# Reading a minibinder's interface with a HEPN domain

The starting design is a 92-residue minibinder set against a mostly helical surface of a bacterial Apea-like HEPN domain-containing protein.

Target sequence: MPGNDPDVLAAELFKTFARFEYALKAAEFHKGEGAAEANWRRFAESVAASFEVPASEEFAQAIAYMLANPPKKQIVEGGVLGWNASAPQTDLQSDRVLIYVRRVRNNLFHGGKFNGRWFEPQRSAVLLQHSLTILNACLAASPAVSEAYHNEP

Starting binder: DEIEVDVDDLDEADYYFYKYYEEFAKELAEKYGIKDYKEFKDKMYKDGKADEFIKDLREFFDKKGIKFINEKYFKEYMEFYLVLIILLYFKR

Computed backbone of the complex, before any changes:
């Protein structure tokens, strides 16, 4: 297994996430005319059944882990960087989990590492692996996004 | 015209770093004689080359007409992006 190394997992998530966002916009999951923005909510709705009845144990375990160990949202309060553990404002499990995946990605840049060293390498590796598992399961559940993902130049 | 990229806008920054990672990583590896990811990490963290690599990264994107802004977090973000793109290049 390429590994438990958080650097490797972070690079894989970076690649997967960059391609995934483009694929969402190229398929049908964009916010309409103007600047191209991915519509993660509409995508979450399109794969909601897959989150309720996961096709693999690995996917089910990743969902359960994210729900039980939610990543915090990084925020700014009074000009100071901080953390917010509040649950996302959504009643849809797929949307909640995908918001957590986006939090994992964002948190890499705002506190996951210090001077080339991971602050919490074991926790980071677990969150990164589950995030990758979730995104790959979403590709399997969405032929249109998967096609755009694999055809992205 | 010059494209401005706020490094704190991670969706936009990720796009450009992923788009050009192979080209930049190849140029960096050739310039410094770097043959694998471990050698890159040693040069960056043990030999103190991080600032030099960040300068090369900024110059590379300047040639592409891409200017990074929001200097408050610039060094931290560039160091992380360097790790990501170089590792992707050598893991190909």

All structures and effects on binding described here are computed predictions, with nothing measured in the laboratory.

Binder helices 1 and 4 meet around the target's Phe14, surrounding it with Asp14, Phe17, Tyr18, Tyr81, Leu84, Ile85 and Leu88. Binder Leu10, Tyr77, Phe80 and Tyr81 cover a second target ring, Phe109. Binder Asp11 and Asp14 form salt bridges to target Arg105, while helix 2 reaches target Asp7 through Tyr37 and target Gly116 through Tyr45.

Every mutation is in the binder, and each mutant is compared with its parent, the best design so far.

## 1. Y37N

At first look, Y37N seems to hurt predicted binding. Tyr37 hydrogen-bonds to target Asp7, whereas the shorter asparagine finds no lasting partner. Binder Tyr45 also loses its contact with target Gly116. These losses accompany the decline, though they do not establish its cause. The parent is kept.

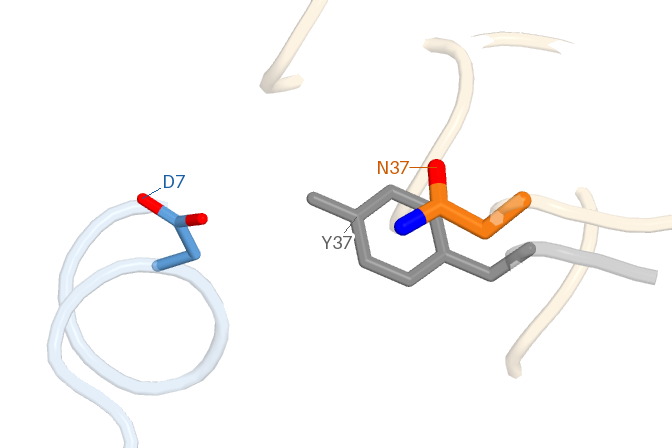
Y37N beside target Asp7, with the old side chain gray, the new one orange and the target blue. In every panel, a dashed line is a polar contact in that particular model; only those that persist from model to model count as bonds in the text.

## 2. Y18F and I85Q

The predicted consequence of Y18F with I85Q is greatly weakened binding. Tyr18 lies across target Phe14, Lys15, Ala18 and Arg19 and hydrogen-bonds to Arg19, while Ile85 touches target Phe14. The mutant cannot be placed reliably on the target. Removing the hydroxyl or putting a polar amide beside an aromatic ring could each be costly, and neither mutation is kept.

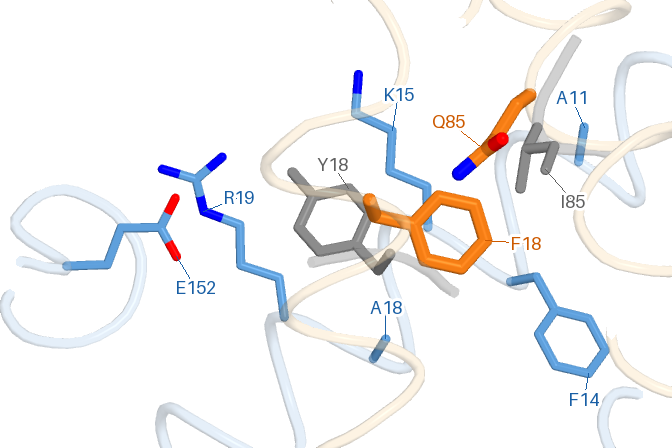
Y18F and I85Q with target Ala11, Phe14, Lys15, Ala18 and Arg19.

## 3. E79F

Compared with the parent, E79F is predicted to reduce affinity sharply. Glu79, in helix 4, has no stable contact with the target, yet its replacement leaves the binding mode uncertain. The contacts do not explain this result. Glutamate stays.

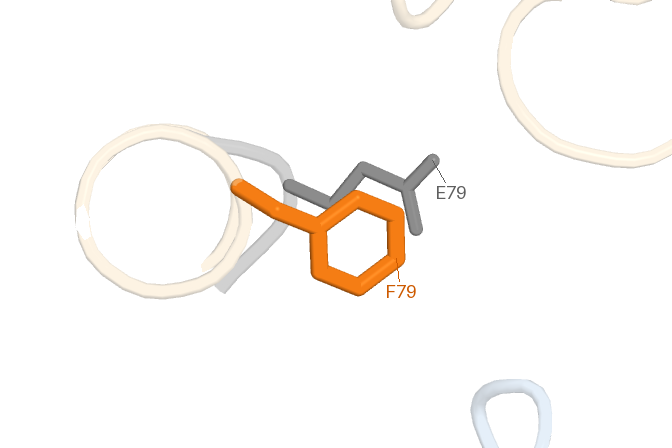
E79F, with no target residue near enough to draw.

## 4. V83I

On a quick reading, V83I seems neutral for predicted binding. Val83 grazes target Asp7 and Lys113, and isoleucine grazes only Lys113. An extra methylene at the fringe probably buries little additional surface. The parent stands.

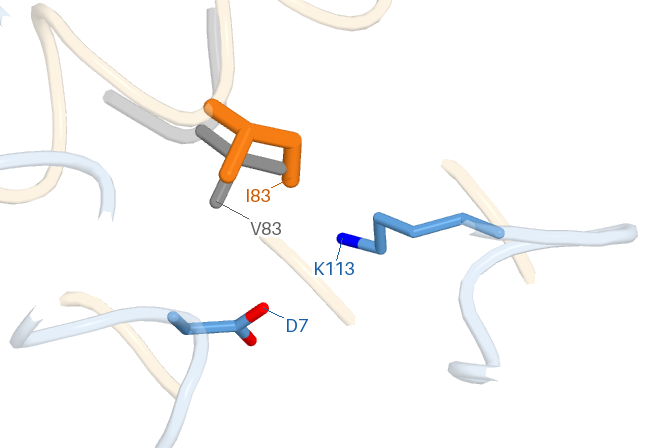
V83I near target Asp7 and Lys113.

## 5. D11Y and Y18K

Together, D11Y and Y18K result in much weaker predicted binding. No trustworthy complex emerges, so we reason from the parent. Tyrosine cannot reproduce Asp11's salt bridge to target Arg105, and lysine would replace Tyr18's ring with a positive charge beside target Lys15 and Arg19. Either could contribute, and both are discarded.

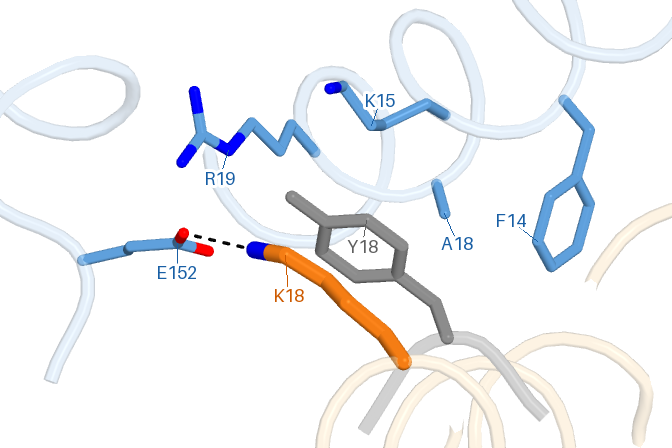
Y18K with target Phe14, Lys15, Ala18 and Arg19.

## 6. K41E

Relative to the parent, K41E is predicted to preserve affinity. Lys41 only brushes target Asp7, and glutamate brings a like charge close to it. Binder Tyr37 loses its hydrogen bond to that aspartate, while Phe80 and Ile85 lose contact with target Trp118 and Phe14, respectively. The interface appears to absorb these changes, but without a gain the parent is retained.

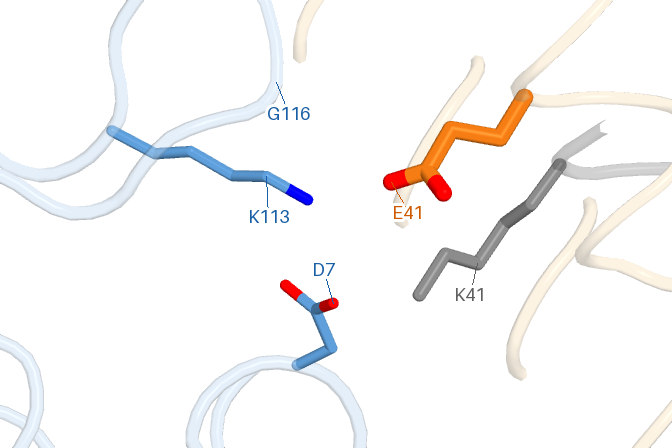
K41E near target Asp7, Lys113 and Gly116.

## 7. Y18L and Y45E

A quick pass on Y18L with Y45E suggests that the pair hurts modelled binding. Leu18 still touches target Phe14 and Lys15 but gives up Ala18 and Arg19, including the hydrogen bond. Glu45 exchanges packing against target Gly116 for a glancing contact with Asn115. Binder Phe17 and Ile85 also leave target Phe14, so thinner coverage of that helix is a plausible cause. The pair is dropped.

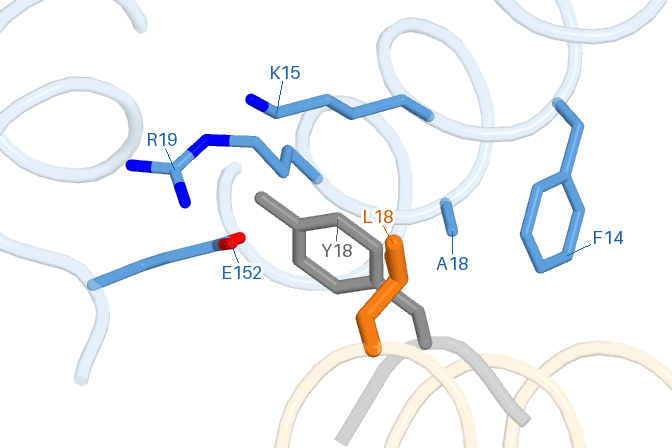
Y18L with target Phe14, Lys15, Ala18 and Arg19.

## 8. L87Y

The computed consequence of L87Y is weakened binding. Leu87 fits against target Asp7, Val8 and Ala11. Tyrosine keeps only the last two, and binder Tyr37 loses its hydrogen bond to target Asp7. The ring may be too bulky for this spot, and the parent is unchanged.

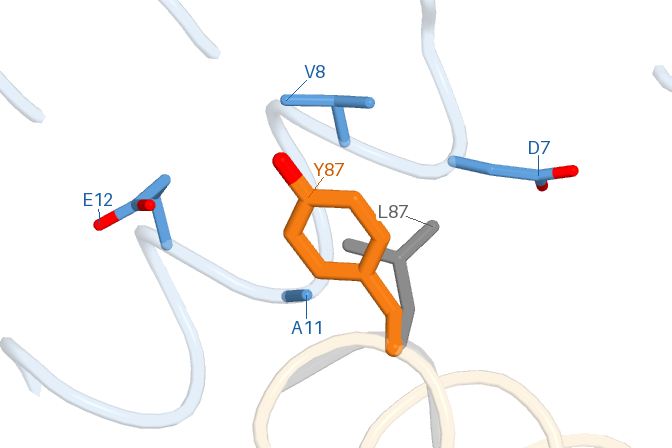
L87Y beside target Asp7, Val8, Ala11 and Glu12.

## 9. L10R and Y81F

Against the parent, L10R with Y81F is expected to reduce affinity. Arg10 keeps leucine's contacts with target Arg105, Asn106 and Phe109 and adds hydrogen bonds to the first two, but it puts a positive charge near Arg105. Phe81 touches the same target rings as tyrosine did. Elsewhere, hydrogen bonds to target Arg19 and His110 disappear. Repulsion and these losses may outweigh the new bonds. Neither mutation advances.

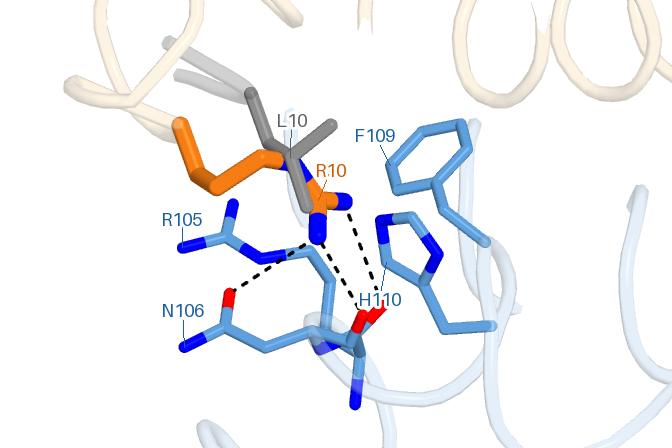
L10R with target Arg105, Asn106, Phe109 and His110.

## 10. L10E

In the prediction, L10E seems to hurt binding severely. Glutamate might look like a natural partner for target Arg105, yet the mutant has no dependable placement. Since the opposite charge also appears in a poorer mutant, the likely lesson is that leucine's nonpolar packing near target Phe109 matters more than charge pairing. Leu10 stays.

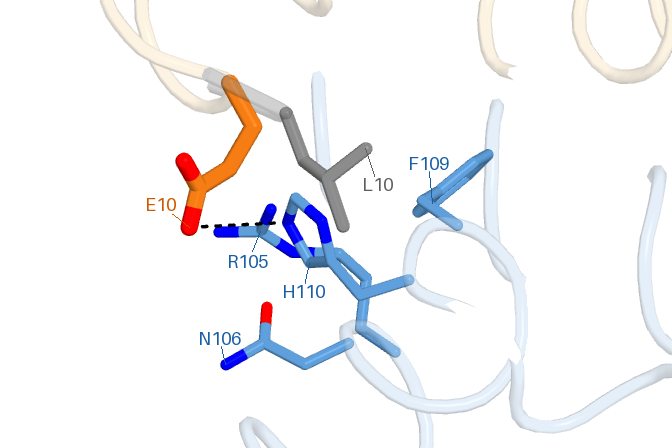
L10E with target Arg105, Asn106, Phe109 and His110.

## 11. F80R

The predicted consequence of F80R is strengthened binding. Phe80 rests against target Leu108, Phe109, Lys113 and Trp118. Arginine keeps all but Lys113 and adds a hydrogen bond to the Leu108 backbone, although binder Leu10 slips off target Arg105. Arginine's long stem probably replaces much of the ring's packing while its tip satisfies a backbone carbonyl. This mutant becomes the parent.

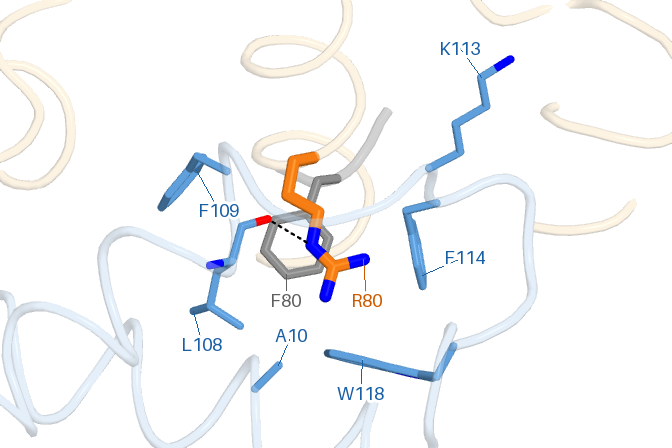
F80R among target Leu108, Phe109, Lys113 and Trp118.

## 12. D11N and F17Y

Compared with the new parent, D11N with F17Y is predicted to reduce affinity. Asn11 removes a like-charge approach to target Glu21 and hydrogen-bonds to both Glu21 and Arg105, but sacrifices the salt bridge to Arg105. Binder Tyr17 still touches target Phe14. The cost may lie in the lost ion pair or in accommodating the new hydroxyl. Both mutations are left behind.

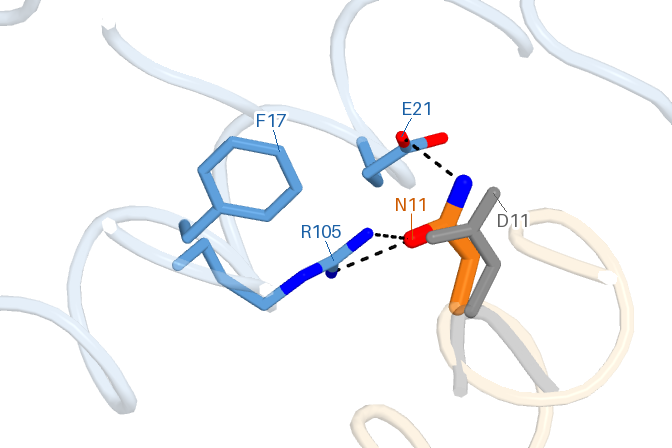
D11N with the target's Phe17, Glu21 and Arg105.

## 13. L82A

At first look, L82A seems to leave predicted binding about the same. Neither side chain holds a contact with the target, which may explain the tolerance. Other contacts shift: binder Phe17 gains target Phe109, binder Asp14 and Tyr18 leave target Phe14, and Tyr18 loses its hydrogen bond to target Arg19. That bond therefore appears dispensable here. The parent keeps Leu82.

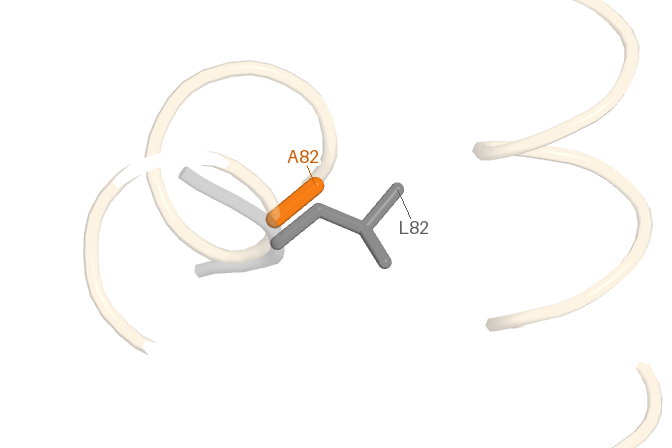
L82A, with no target residue close enough to show.

## 14. Y18V and Y45F

Y18V with Y45F results in weaker modelled binding. Val18 reaches target Phe14, Lys15 and Ala18 but misses Arg19. In this parent, Tyr45 spans target Phe114, Asn115 and Gly116, of which phenylalanine retains only Asn115. Binder Asp11 also loses its salt bridge to target Arg105. Reduced coverage at either mutated position could be responsible, and the pair is not kept.

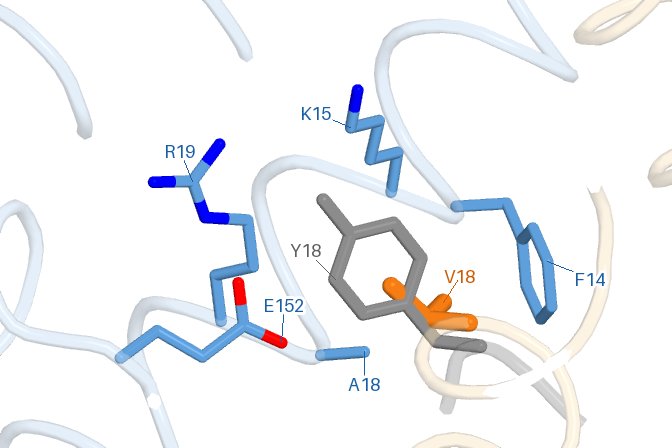
Y18V with target Phe14, Lys15, Ala18 and Arg19.

## 15. E76W and L84R

Relative to the parent, E76W with L84R is predicted to reduce affinity greatly. Glu76 only skims target Phe109, whereas tryptophan hydrogen-bonds to its backbone. Leu84 nestles among target Ala10, Phe14 and Phe109; arginine keeps Phe14 and bonds to the Leu108 backbone. Burying a charge in this nonpolar patch may cost more than the new bonds repay, although the tryptophan could share the blame. The parent stands.

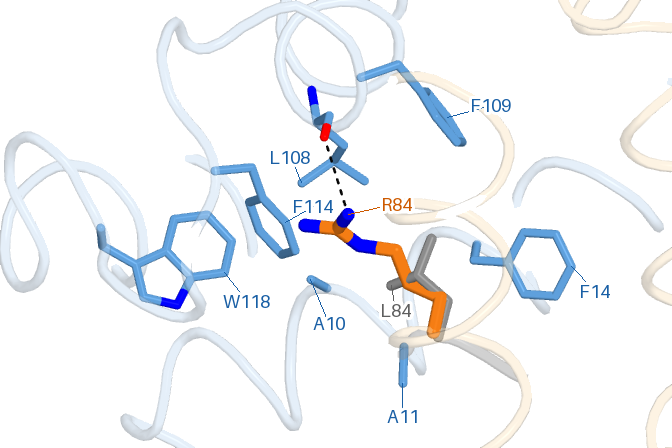
L84R among target Ala10, Phe14, Leu108 and Phe109.

## 16. E76R and L87T

A quick pass on E76R with L87T suggests that the pair helps predicted binding. Arg76 turns a marginal contact into hydrogen bonds with the backbone of target Phe109 and His110, and also leans on His110. The smaller Thr87 retains target Asp7, Val8 and Ala11, and binder Leu10 regains target Arg105. The backbone bonds are an appealing explanation, but neither mutation is tested alone. Both enter the parent.

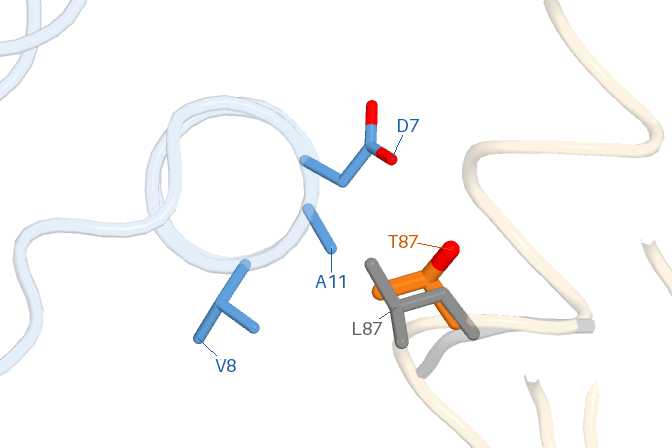
L87T beside target Asp7, Val8 and Ala11.

## 17. L10K and Y77Q

The expected consequence of L10K with Y77Q is drastically weakened binding. The mutant's position on the target is unresolved. In the parent, Leu10 lies against target Arg105, Asn106 and Phe109, and Tyr77 touches and hydrogen-bonds to target His110. The result fits the earlier trouble with charges at position 10, though losing the tyrosine may also matter. Neither mutation is adopted.

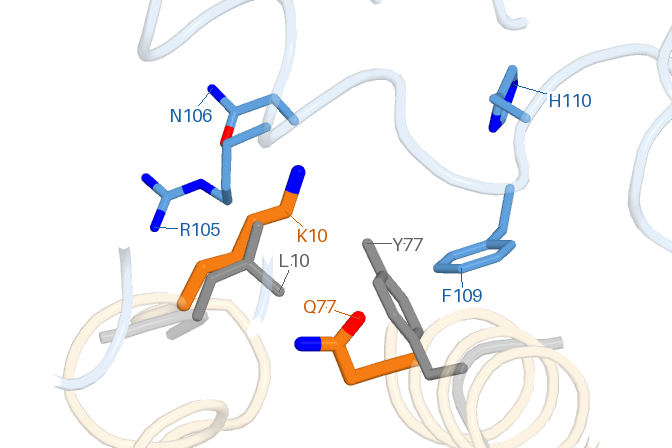
L10K and Y77Q with target Arg105, Asn106, Phe109 and His110.

## 18. Y37A and K91N

Compared with the parent, Y37A with K91N is predicted to enhance affinity. Ala37 gives up tyrosine's hydrogen bond and packing with target Asp7, and Asn91 only grazes target Val8, where lysine rested. Binder Arg76 and Tyr77 lose packing against target His110, while Lys41 gains target Gly116.

A smaller neighbour may let Lys41 settle differently, but the contacts do not clearly explain the gain. Y37N removed the same hydrogen bond from an earlier parent and fared worse, so that bond alone cannot decide the outcome. Both mutations are carried forward.

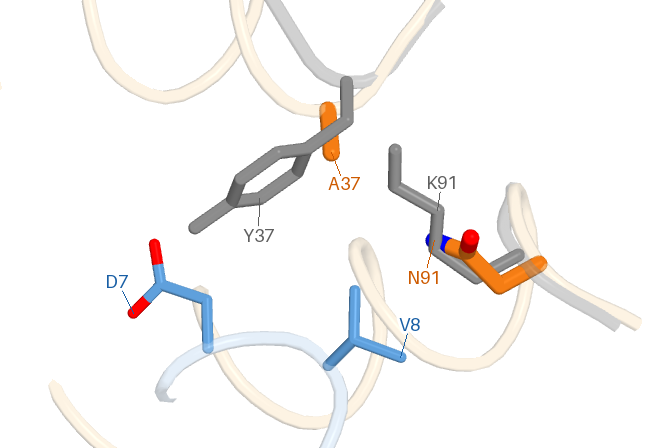
K91N and Y37A near target Asp7 and Val8.

## The final design and what the target favors

The best design carries Y37A, E76R, F80R, L87T and K91N. It has a confidently modelled interface and is predicted to bind far better than the start.

Final binder: DEIEVDVDDLDEADYYFYKYYEEFAKELAEKYGIKDAKEFKDKMYKDGKADEFIKDLREFFDKKGIKFINEKYFKRYMERYLVLIITLYFNR

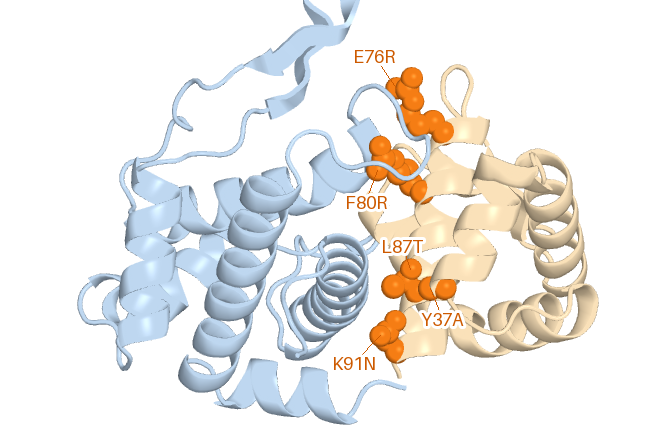
The final complex, with the target pale blue, the binder pale orange and side chains that differ from the start as orange spheres.

The predictions favor a nonpolar core over target Phe14 and Phe109, supplied by binder Leu10, Phe17, Tyr18, Tyr81, Leu84, Ile85 and Leu88. Position 18 appears to suit tyrosine's long reach: every replacement fares worse, although each comes with a second mutation.

Around that core, they favor well-placed polar groups. Binder Asp11 and Asp14 pair with target Arg105, and Tyr77 bonds to target His110. Binder Lys41 ends up linking target Asp7 and the Gly116 backbone, with Tyr45 resting on the same loop. The clearest single gain is arginine at position 80, which reaches the target's Leu108 backbone. Arg76 with Thr87, and Ala37 with Asn91, are supported only as pairs, and Arg76 is not among the final design's firm contacts.

The predictions disfavor charge at binder position 10 and probably at 84, a bulky ring at 87, and phenylalanine in place of Glu79, even though that residue lies outside the interface. Overall, they favor designs that add hydrogen bonds to the target's backbone while keeping the nonpolar core and its neighbouring salt bridges intact.